Scientist: The target is TlpA family protein disulfide reductase, from Bacteria, and the binder is a nanobody. Residue numbers run straight along each chain as written.
Target: MRPMKKILALALVTFALSGTPAQKRSSLFQLPALDGRTVDLTRYRGQVVVLSFGATWCPPCREELPVLQRVADQYAGRPVAFFWVSIDDPEVSNDQLRQFVSRLGVRLPVLRDPEARILQEFKTEGVPALLILDRQGAPIGPPHVGFADPESYVNELTKTLEAMLKP
Starting nanobody, the first reference: EVQLAESGGGLVEPGGSLRLSCAASGRTSNVIIYGWGRQAPGKQRELVATIYDSGNIYYVDSVKGRFTISRDNAKNTVYLQMNSLKPEDTAVYYCNAHYKYSPDAYRISWGQGTQVTVSS

Predicted structure:
């Protein structure tokens, strides 16, 4: 009796690996704060991060900010960090940005991205824009652009945050 | 929607001049800011100059005194006059516009870019 050896030719499938998106994004999420320090948003792992992008020249951005502050107040003491990211060019000074948010009753930390590099990375071409990072620092989707209705805004953001905070 | 088309790029020797043009079309009456950015190979895009509908102007320090932004509202055209060009000005130059898209949102449009090369 001859043993029949079936040799199965295994096709070798090679996958080319590109550079990792997480390494490219670590420098992207290092933004200057109004006090001159650099904030590294990737160091907020363990927290959900909410980034609202806007500008002082943007009326719907101005209307969003007090509503966003209200949501931030509801999440005080919970693992959620809220930031406003100004895309204003440097002609708008840090003191002007402080006054702008203060007049709106907004106490969120303010960061600057005058090149709009984060929005460009996500192919987002409008403001106001809302980007949410999960507790691992990963974006949960493309930024949401626009601010129409305060109640819909609060309801959708709250629903998203509660879902992301569940164990 | 606002569409932007750049022109006037090219090859020039150090110390030379170029004038870039950006023709805007579409909903141009909604534009509140025009600007120029540039991206050199292997670098991030940087701001160059901005002109507001108020007439206020901003320049990045590296071009101040050498570059002049202006606009012609009748032609819906924005210009960048670049004088005393240096090799470090070599980049693709992009026009941009910020405009009211809806009551709820403002948008940013970018052109396709025009190459400027400064070399001997």
């Amino acid at each position: 009796m001859r043993p029949m050896k079936k040799i199965l030719a295994l096709a070798l499938v090679t996958f080319a690996l590109s550079g990792t998106p997480a390494q490219k994004r670590s420098s992207l999420f290092q933004l200057p704060a109004l006090d001159g320090r650099t904030v590294d948003l990737t160091r907020y792992r363990g927290q959900v991060v909410v980034l609202s992008f806007g500008a002082t020249w943007c009326p719907p951005c101005r209307e969003e900010l007090p509503v966003l502050q209200r949501v931030a107040d509801q999440y005080a003491g919970r693992p959620v960090a809220f930031f406003w990211v100004s895309i204003d060019d440097p002609e708008v000074s840090n003191d002007q940005l402080r006054q702008f948010v203060s007049r709106l009753g907004v106490r969120l930390p303010v960061l600057r991205d005058p090149e709009a590099r984060i929005l460009q990375e996500f192919k987002t071409e409008g403001v106001p824009a809302l980007l949410i990072l999960d507790r691992q620092g990963a974006p949960i989707g493309p930024p949401h652009v626009g601010f129409a209705d305060p109640e819909s805004y609060v309801n959708e953001l709250t629903k998203t945050l509660e879902a992301m905070l569940k164990p | 929607e606002v569409q932007l088309a750049e022109s006037g790029g090219g090859l020039v020797e150090p110390g030379g001049s170029l004038r870039l043009s950006c023709a805007a079309s579409g909903r141009t009456s909604n534009v509140i800011i025009y600007g120029w950015g540039r991206q050199a190979p292997g670098k991030q895009r940087e701001l160059v100059a901005t002109i507001y509908d108020s007439g206020n102007i901003y320049y990045v320090d590296s071009v101040k005194g050498r570059f002049t932004i202006s606009r012609d509202n009748a032609k819906n055209t924005v210009y960048l006059q670049m004088n005393s060009l240096k090799p470090e000005d070599t980049a693709v130059y992009y026009c941009n516009a910020h405009y009211k898209y809806s009551p709820d949102a403002y948008r940013i449009s970018w052109g396709q870019g025009t190459q400027v090369t400064v070399s001997s």
Everything we say about structures and effects is computed from models of the interface; none of it has been measured in an experiment. First mutation: how would Y52N change the interaction with the target?

Colleague: It would weaken it, by prediction. Y52 sits in CDR2, and in the reference its side chain hydrogen-bonds to the target's D89. In the model of the mutant, N52 has no steady contact with the target at all. The binder's L47 picks up the target's P90, but that doesn't make up the difference. My inference is that asparagine, though polar, is too short to replace tyrosine here. The reference stays as it was.

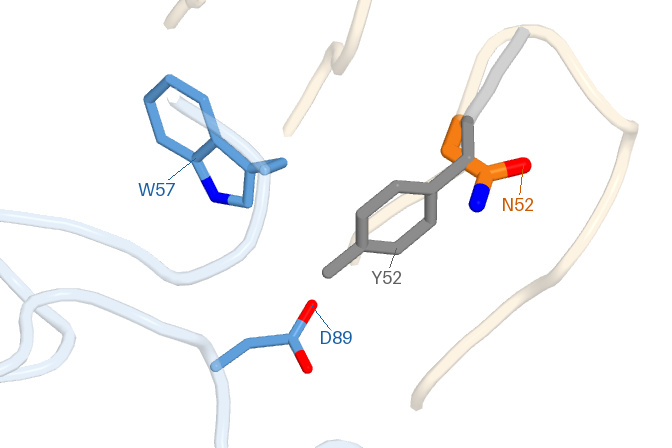
Close-up of Y52N, with the old side chain in gray, the new one in orange and the target's W57 and D89 in blue. Throughout, dashed lines are the polar contacts of just the one model drawn; only those that persist from model to model count as bonds in the text.

Scientist: Next, H98I, in CDR3. Would it hurt how this binder sticks to the target?

Colleague: No, it should help, actually, according to the prediction. H98 lies against the target's W57, and I98 lies against the same residue, so the list of contacts doesn't change. What changes is the character of the side chain. Isoleucine is greasy where histidine is polar, and that probably suits the broad, mostly nonpolar face of a tryptophan better. H98I is carried forward, so the reference now has I98.

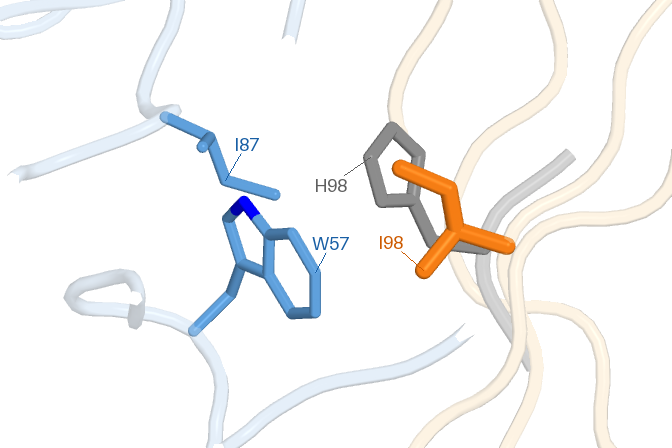
Close-up of H98I beside the target's W57 and I87.

Scientist: On that new reference, take N56R in CDR2. Pick the right word for the variant's binding: stronger or weaker?

Colleague: Stronger, as predicted. N56 has no steady contact with the target. R56 reaches the target's D89 and forms a salt bridge with it. There is some reshuffling nearby: the binder's T50 loses its hydrogen bond to D89, while W110 gains contact with the target's E115. A likely reason for the gain is charge, since this patch of the target carries D89 and E91, and arginine is positive. N56R joins H98I in the reference.

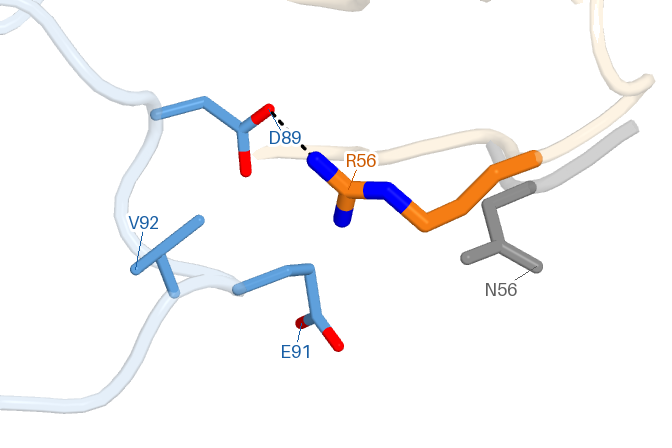
Close-up of N56R near the target's D89, E91 and V92.

Scientist: Then another arginine in CDR2, two positions along. Were the binder to carry Y58R, how would it fare against the target relative to the reference?

Colleague: Likely worse than the reference. Y58 lies across the target's D89, P90 and E91. R58 does form a salt bridge with D89 and still touches E91, but it gives up P90. Elsewhere the binder's R45 loses its backbone hydrogen bond to the target's R117. So an added salt bridge isn't enough by itself here. I'd infer that the tyrosine's broad ring is worth more at this spot than a second positive charge. Y58 stays.

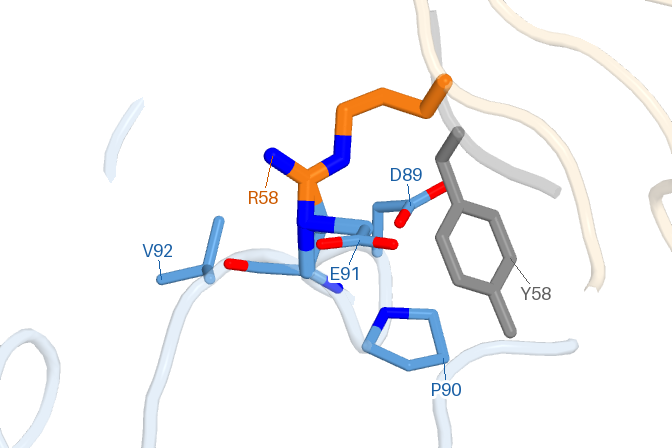
Close-up of Y58R near the target's D89, P90, E91 and V92.

Scientist: Now CDR3 again. How would D104M change the interaction with the target?

Colleague: It likely wouldn't change it, on the computed ranking. The backbone of D104 pairs with the backbone of the target's F147, and the residue also rests against F147 and A148. M104 keeps all of that. The binder's R45 and W110 both lose their contact with the target's E115, with no clear cost. The aspartate's negative charge doesn't seem to be doing essential work. With nothing gained, D104 stays in the reference.

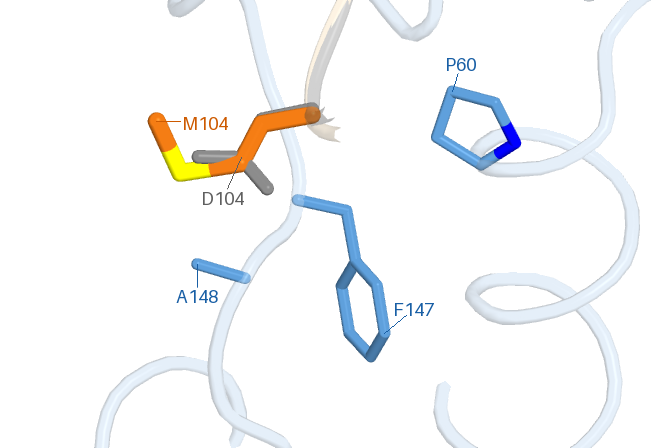
Close-up of D104M near the target's P60, F147 and A148.

Scientist: Same position, different side chain: D104L. Would that hurt how this binder sticks to the target?

Colleague: Yes, it's predicted to hurt. L104 keeps the backbone hydrogen bond with the target's F147 and the contact with A148, but its side chain no longer rests on F147. That lost contact may be part of the reason. Still, leucine and methionine are both greasy and similar in size, so the contacts only partly explain why they rank differently. The reference is unchanged.

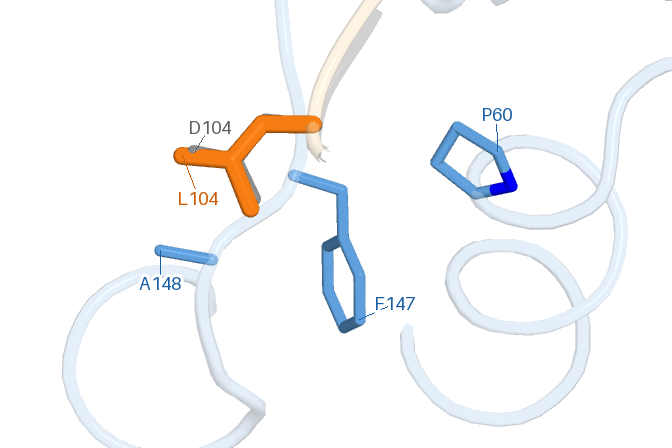
Close-up of D104L near the target's P60, F147 and A148.

Scientist: Back to CDR2, with Y58N. Stronger or weaker: which word fits this variant's binding?

Colleague: Weaker, by prediction. Y58 covers the target's D89, P90 and E91, and N58 keeps only E91. The binder's W110 also loses its contacts with the target's E115 and Q120, while L47 gains E115. The simplest inference is size: asparagine is too small to cover what the tyrosine covers. That agrees with Y58R, which also gave up the contact with P90. Y58 remains.

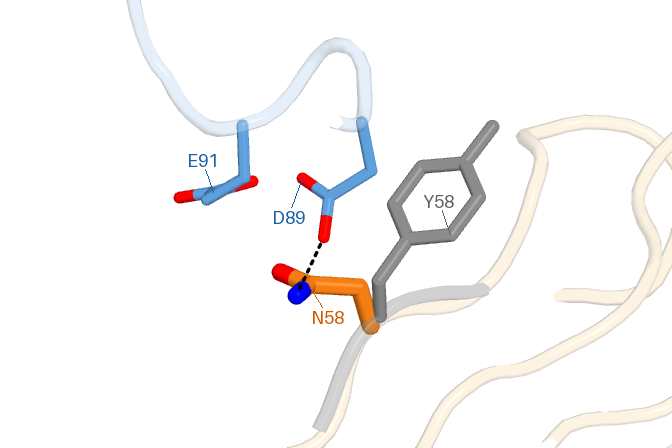
Close-up of Y58N near the target's D89 and E91, with the old binder laid onto the new pose.

Scientist: Near the end of CDR3 there's I108. If the binder carried I108R, how would it fare against the target relative to the reference?

Colleague: Likely far worse than the reference. The backbone of I108 pairs with the backbone of the target's E125. In the mutant that hydrogen bond is gone, and R108 forms a salt bridge with the target's D89 instead. The binder's R45 also loses its hydrogen bonds to the target's R117 and Q120. It looks as though one new charge pair is a poor trade for that much lost hydrogen bonding. I108 stays.

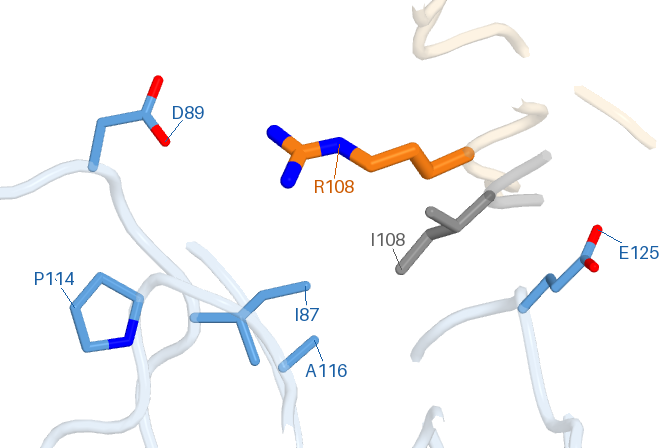
Close-up of I108R near the target's I87, D89, P114, A116 and E125.

Scientist: And the other long, positive side chain, I108K? How would it change the interaction with the target?

Colleague: It would weaken it, and by a large margin in the prediction. K108 also loses the backbone pairing with the target's E125 and forms a salt bridge with D89, and it touches W57 as well. This time the whole binder shifts on the target. I32 and I33 in CDR1 come away from W57, and Q44 comes away from R117, while D104 picks up G146. Both charged replacements make the same trade and both fall far behind, so a positive charge at 108 seems a bad fit. The reference keeps I108.

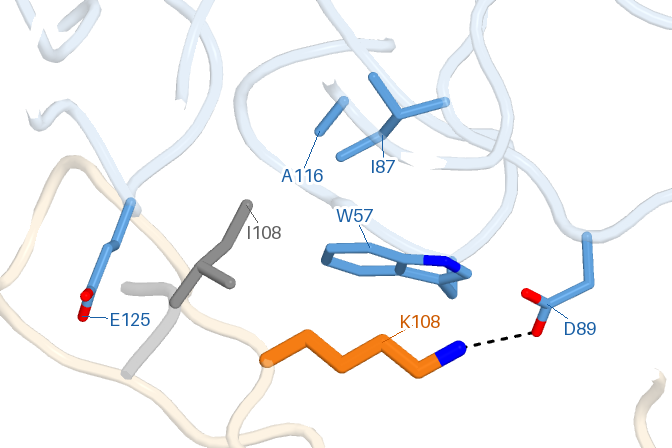
Close-up of I108K near the target's W57, I87, D89, A116 and E125.

Scientist: Let's try the middle of CDR3, with Y106W. Would it hurt how this binder sticks to the target?

Colleague: Yes, it's predicted to hurt, and badly. Y106 touches the target's W57, C58, P59 and P60, part of the WCPPC motif typical of this redox family, and its backbone pairs with the backbone of V127. With W106, the modelling can't settle on a trustworthy way for the two proteins to dock, so there are no new contacts to compare. One cautious inference is that tryptophan, also aromatic but bulkier, doesn't fit the space the tyrosine fills. Y106 stays.

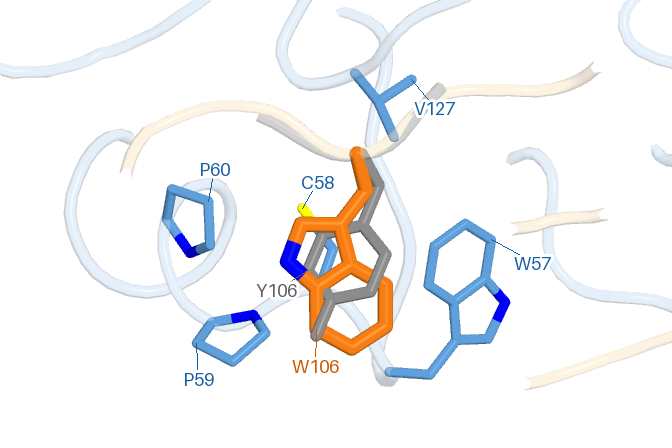
Close-up of Y106W near the target's W57, C58, P59, P60 and V127.

Scientist: One residue earlier, A105G. Stronger or weaker?

Colleague: Weaker, and far weaker by prediction. A105 makes only light contact with the target's P60, V127, P128, V145 and G146. Yet with G105 the docked arrangement again can't be modelled with any confidence. Such slight contacts don't explain so large a drop. Glycine has no side chain and makes a backbone more flexible, so the loop may hold its shape less well, but that is only an inference. A105 remains in the reference.

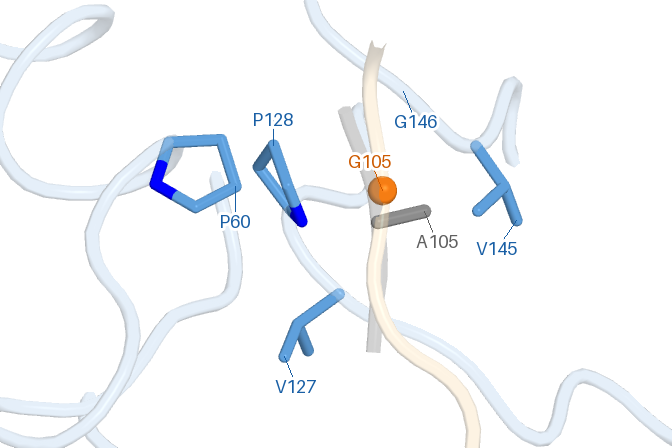
Close-up of A105G near the target's P60, V127, P128, V145 and G146.

Scientist: Going the other way in size, then. Were the binder to carry A105V, how would it fare against the target relative to the reference?

Colleague: Likely better than the reference. Where alanine only grazes its neighbours, V105 settles firmly against the target's V145. Around it, the binder's L47 gains P114 and E115, while R45 loses E115 and W110 loses both E115 and Q120. A larger greasy side chain meeting a greasy valine is the likely benefit. A105V is carried forward, so the reference now holds H98I, N56R and A105V.

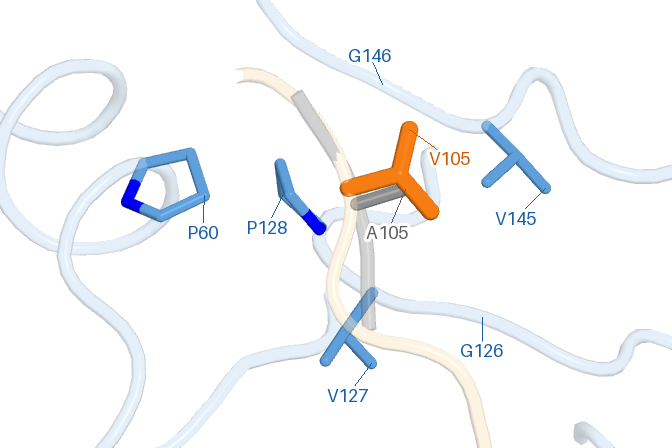
Close-up of A105V near the target's P60, G126, V127, P128, V145 and G146.

Scientist: With V105 in place, back to its neighbour. How would D104Y change the interaction with the target?

Colleague: It likely wouldn't change it, as far as the prediction can tell. Y104 keeps the backbone pairing with the target's F147 and still rests against F147 and A148, just as D104 does. An aromatic side chain and a small acidic one come out level, which fits the earlier hint from D104M that the charge isn't essential here. The reference keeps D104.

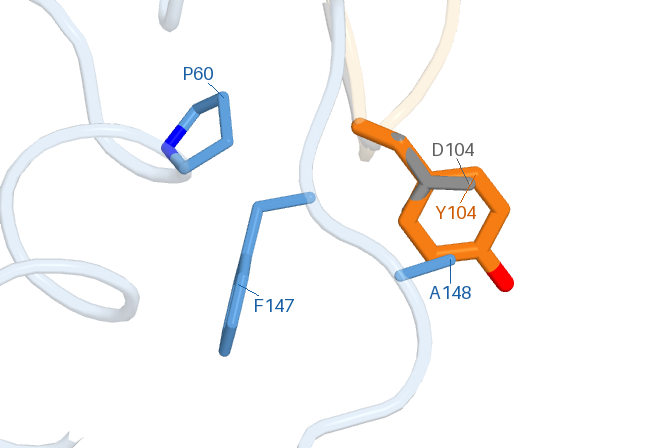
Close-up of D104Y near the target's P60, F147 and A148.

Scientist: And Y106I? Would it hurt how this binder sticks to the target?

Colleague: Yes, it's predicted to hurt, though not as severely as Y106W. I106 keeps the backbone pairing with the target's V127 and still touches W57, C58 and P60, but it loses P59. The binder's L47 also lets go of P114, and W110 gains Q120. Isoleucine is greasy but has no aromatic ring, so the ring itself probably matters against this tryptophan and these prolines. Y106 stays.

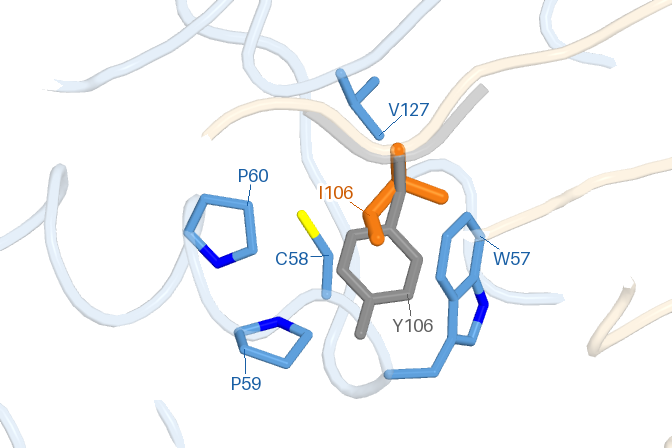
Close-up of Y106I near the target's W57, C58, P59, P60 and V127.

Scientist: Position 105 once more, now with a charge: V105R. Which word suits its binding, stronger or weaker?

Colleague: Weaker, and by a lot in the prediction. R105 still touches the target's V145, and the binder's R56 even gains a salt bridge with E91. L47 loses P114. The contact list alone would not suggest such a large drop. The plausible reason is that a charged side chain is badly placed here, where its neighbours on the target are mostly nonpolar and offer it no acidic partner. V105 is kept.

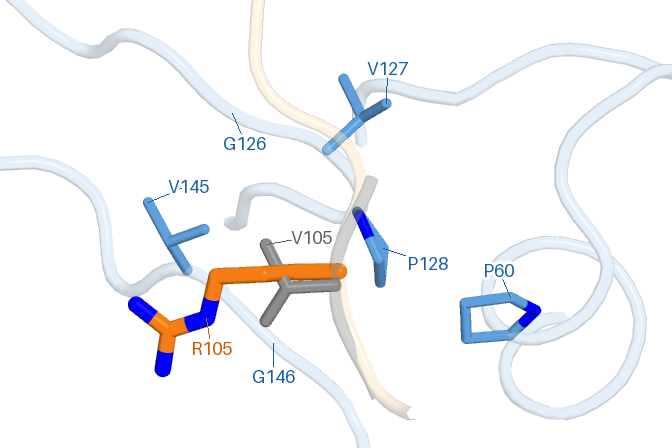
Close-up of V105R near the target's P60, G126, V127, P128, V145 and G146.

Scientist: Now a swap of one positive residue for another in CDR3. Were the binder to carry R107K, how would it fare against the target relative to the reference?

Colleague: Likely on par with the reference. R107 makes only faint contact with the target's E125 and G126, and K107 does the same. L47 loses its contact with P114, without visible harm. The charge is kept and little rests on this side chain, so a level result is no surprise. R107 stays.

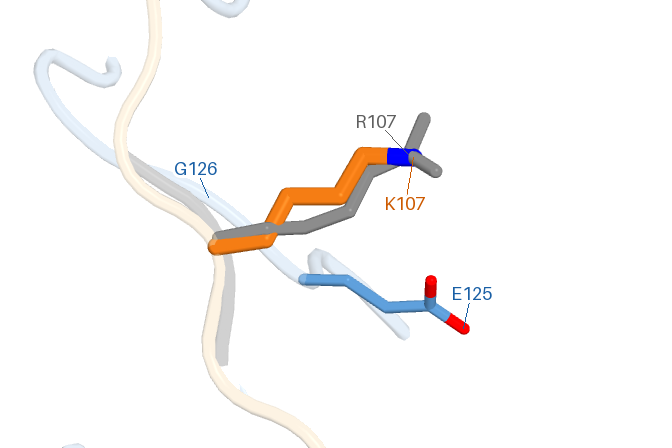
Close-up of R107K near the target's E125 and G126.

Scientist: The reference carries R56 from an earlier mutation. How would R56I change the interaction with the target?

Colleague: It likely wouldn't change it, going by the prediction. The salt bridge to the target's D89 disappears, and I56 rests against E91 instead. Two other contacts appear: the binder's T50 hydrogen-bonds to D89, and R107 forms a salt bridge with E125. Those may compensate for the lost one. So the arginine helped when it replaced asparagine, but it isn't the only side chain that serves here. R56 stays.

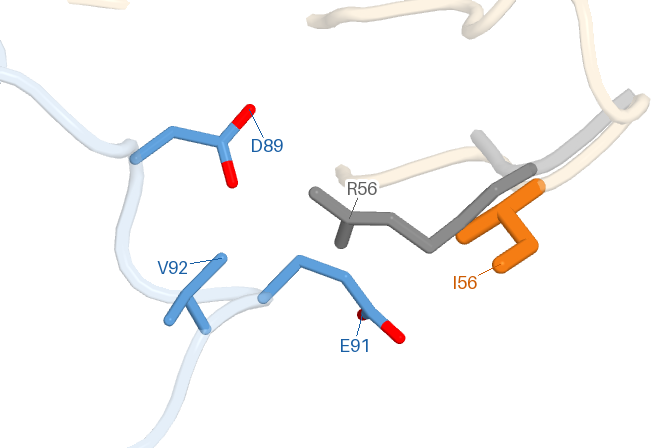
Close-up of R56I near the target's D89, E91 and V92.

Scientist: And Y52F, back where we began. Would it hurt how this binder sticks to the target?

Colleague: No, likely no real effect. Y52 hydrogen-bonds to the target's D89 and rests against it. F52 can't make that bond, and it leans on W57 instead. T50 picks up a hydrogen bond to D89, W110 gains Q120, and L47 loses P114. Set beside the weaker Y52N, this suggests that the aromatic ring counts for more than the hydroxyl. The reference keeps Y52.

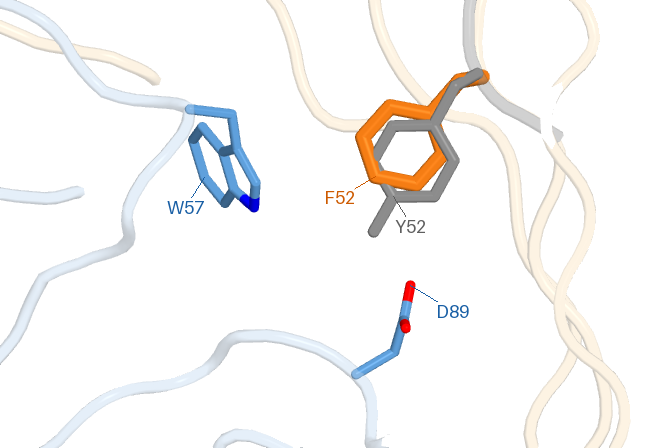
Close-up of Y52F near the target's W57 and D89.

Scientist: So which design comes out on top?

Colleague: The reference as it stands, the starting nanobody plus H98I, N56R and A105V. It is predicted to bind far better than the start.
Best design: EVQLAESGGGLVEPGGSLRLSCAASGRTSNVIIYGWGRQAPGKQRELVATIYDSGRIYYVDSVKGRFTISRDNAKNTVYLQMNSLKPEDTAVYYCNAIYKYSPDVYRISWGQGTQVTVSS

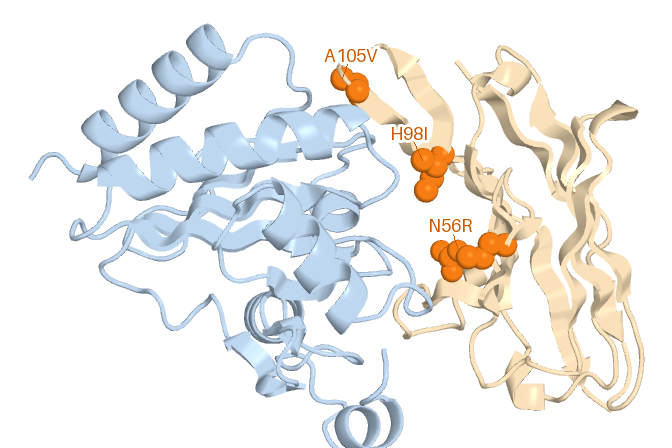
The whole final complex, with the target in pale blue, the binder in pale orange and the side chains that differ from the start as orange spheres.

Scientist: What does this target want from a binder, then?

Colleague: The predictions favor a greasy and aromatic centre. Around the target's W57 and its neighbouring prolines, keep tyrosine at 106, since both the bulkier tryptophan and the ringless isoleucine rank lower. At 98, isoleucine is favored over histidine, the only comparison made there. At 105, use a modest greasy side chain: valine beats alanine, while glycine and arginine both fall far behind.

Scientist: And the acidic side, around the target's D89 and E91?

Colleague: There the predictions favor aromatic rings at 52 and 58. Phenylalanine does as well as tyrosine at 52, but asparagine doesn't, and at 58 both arginine and asparagine lose ground. At 56, arginine improves on asparagine, though isoleucine later matches it, so the salt bridge is useful rather than indispensable.

Scientist: Which positions lean on the backbone?

Colleague: 104 and 108. Keep isoleucine at 108, because arginine and lysine each cost the pairing with the target's E125 and rank far lower. Position 104 is more forgiving: aspartate, methionine and tyrosine come out level, and only leucine slips, for reasons the contacts don't fully show. At 107, arginine and lysine are interchangeable. The main thing to avoid is buying a salt bridge to D89 at the price of tyrosine's coverage at 58 or the backbone pairing at 108.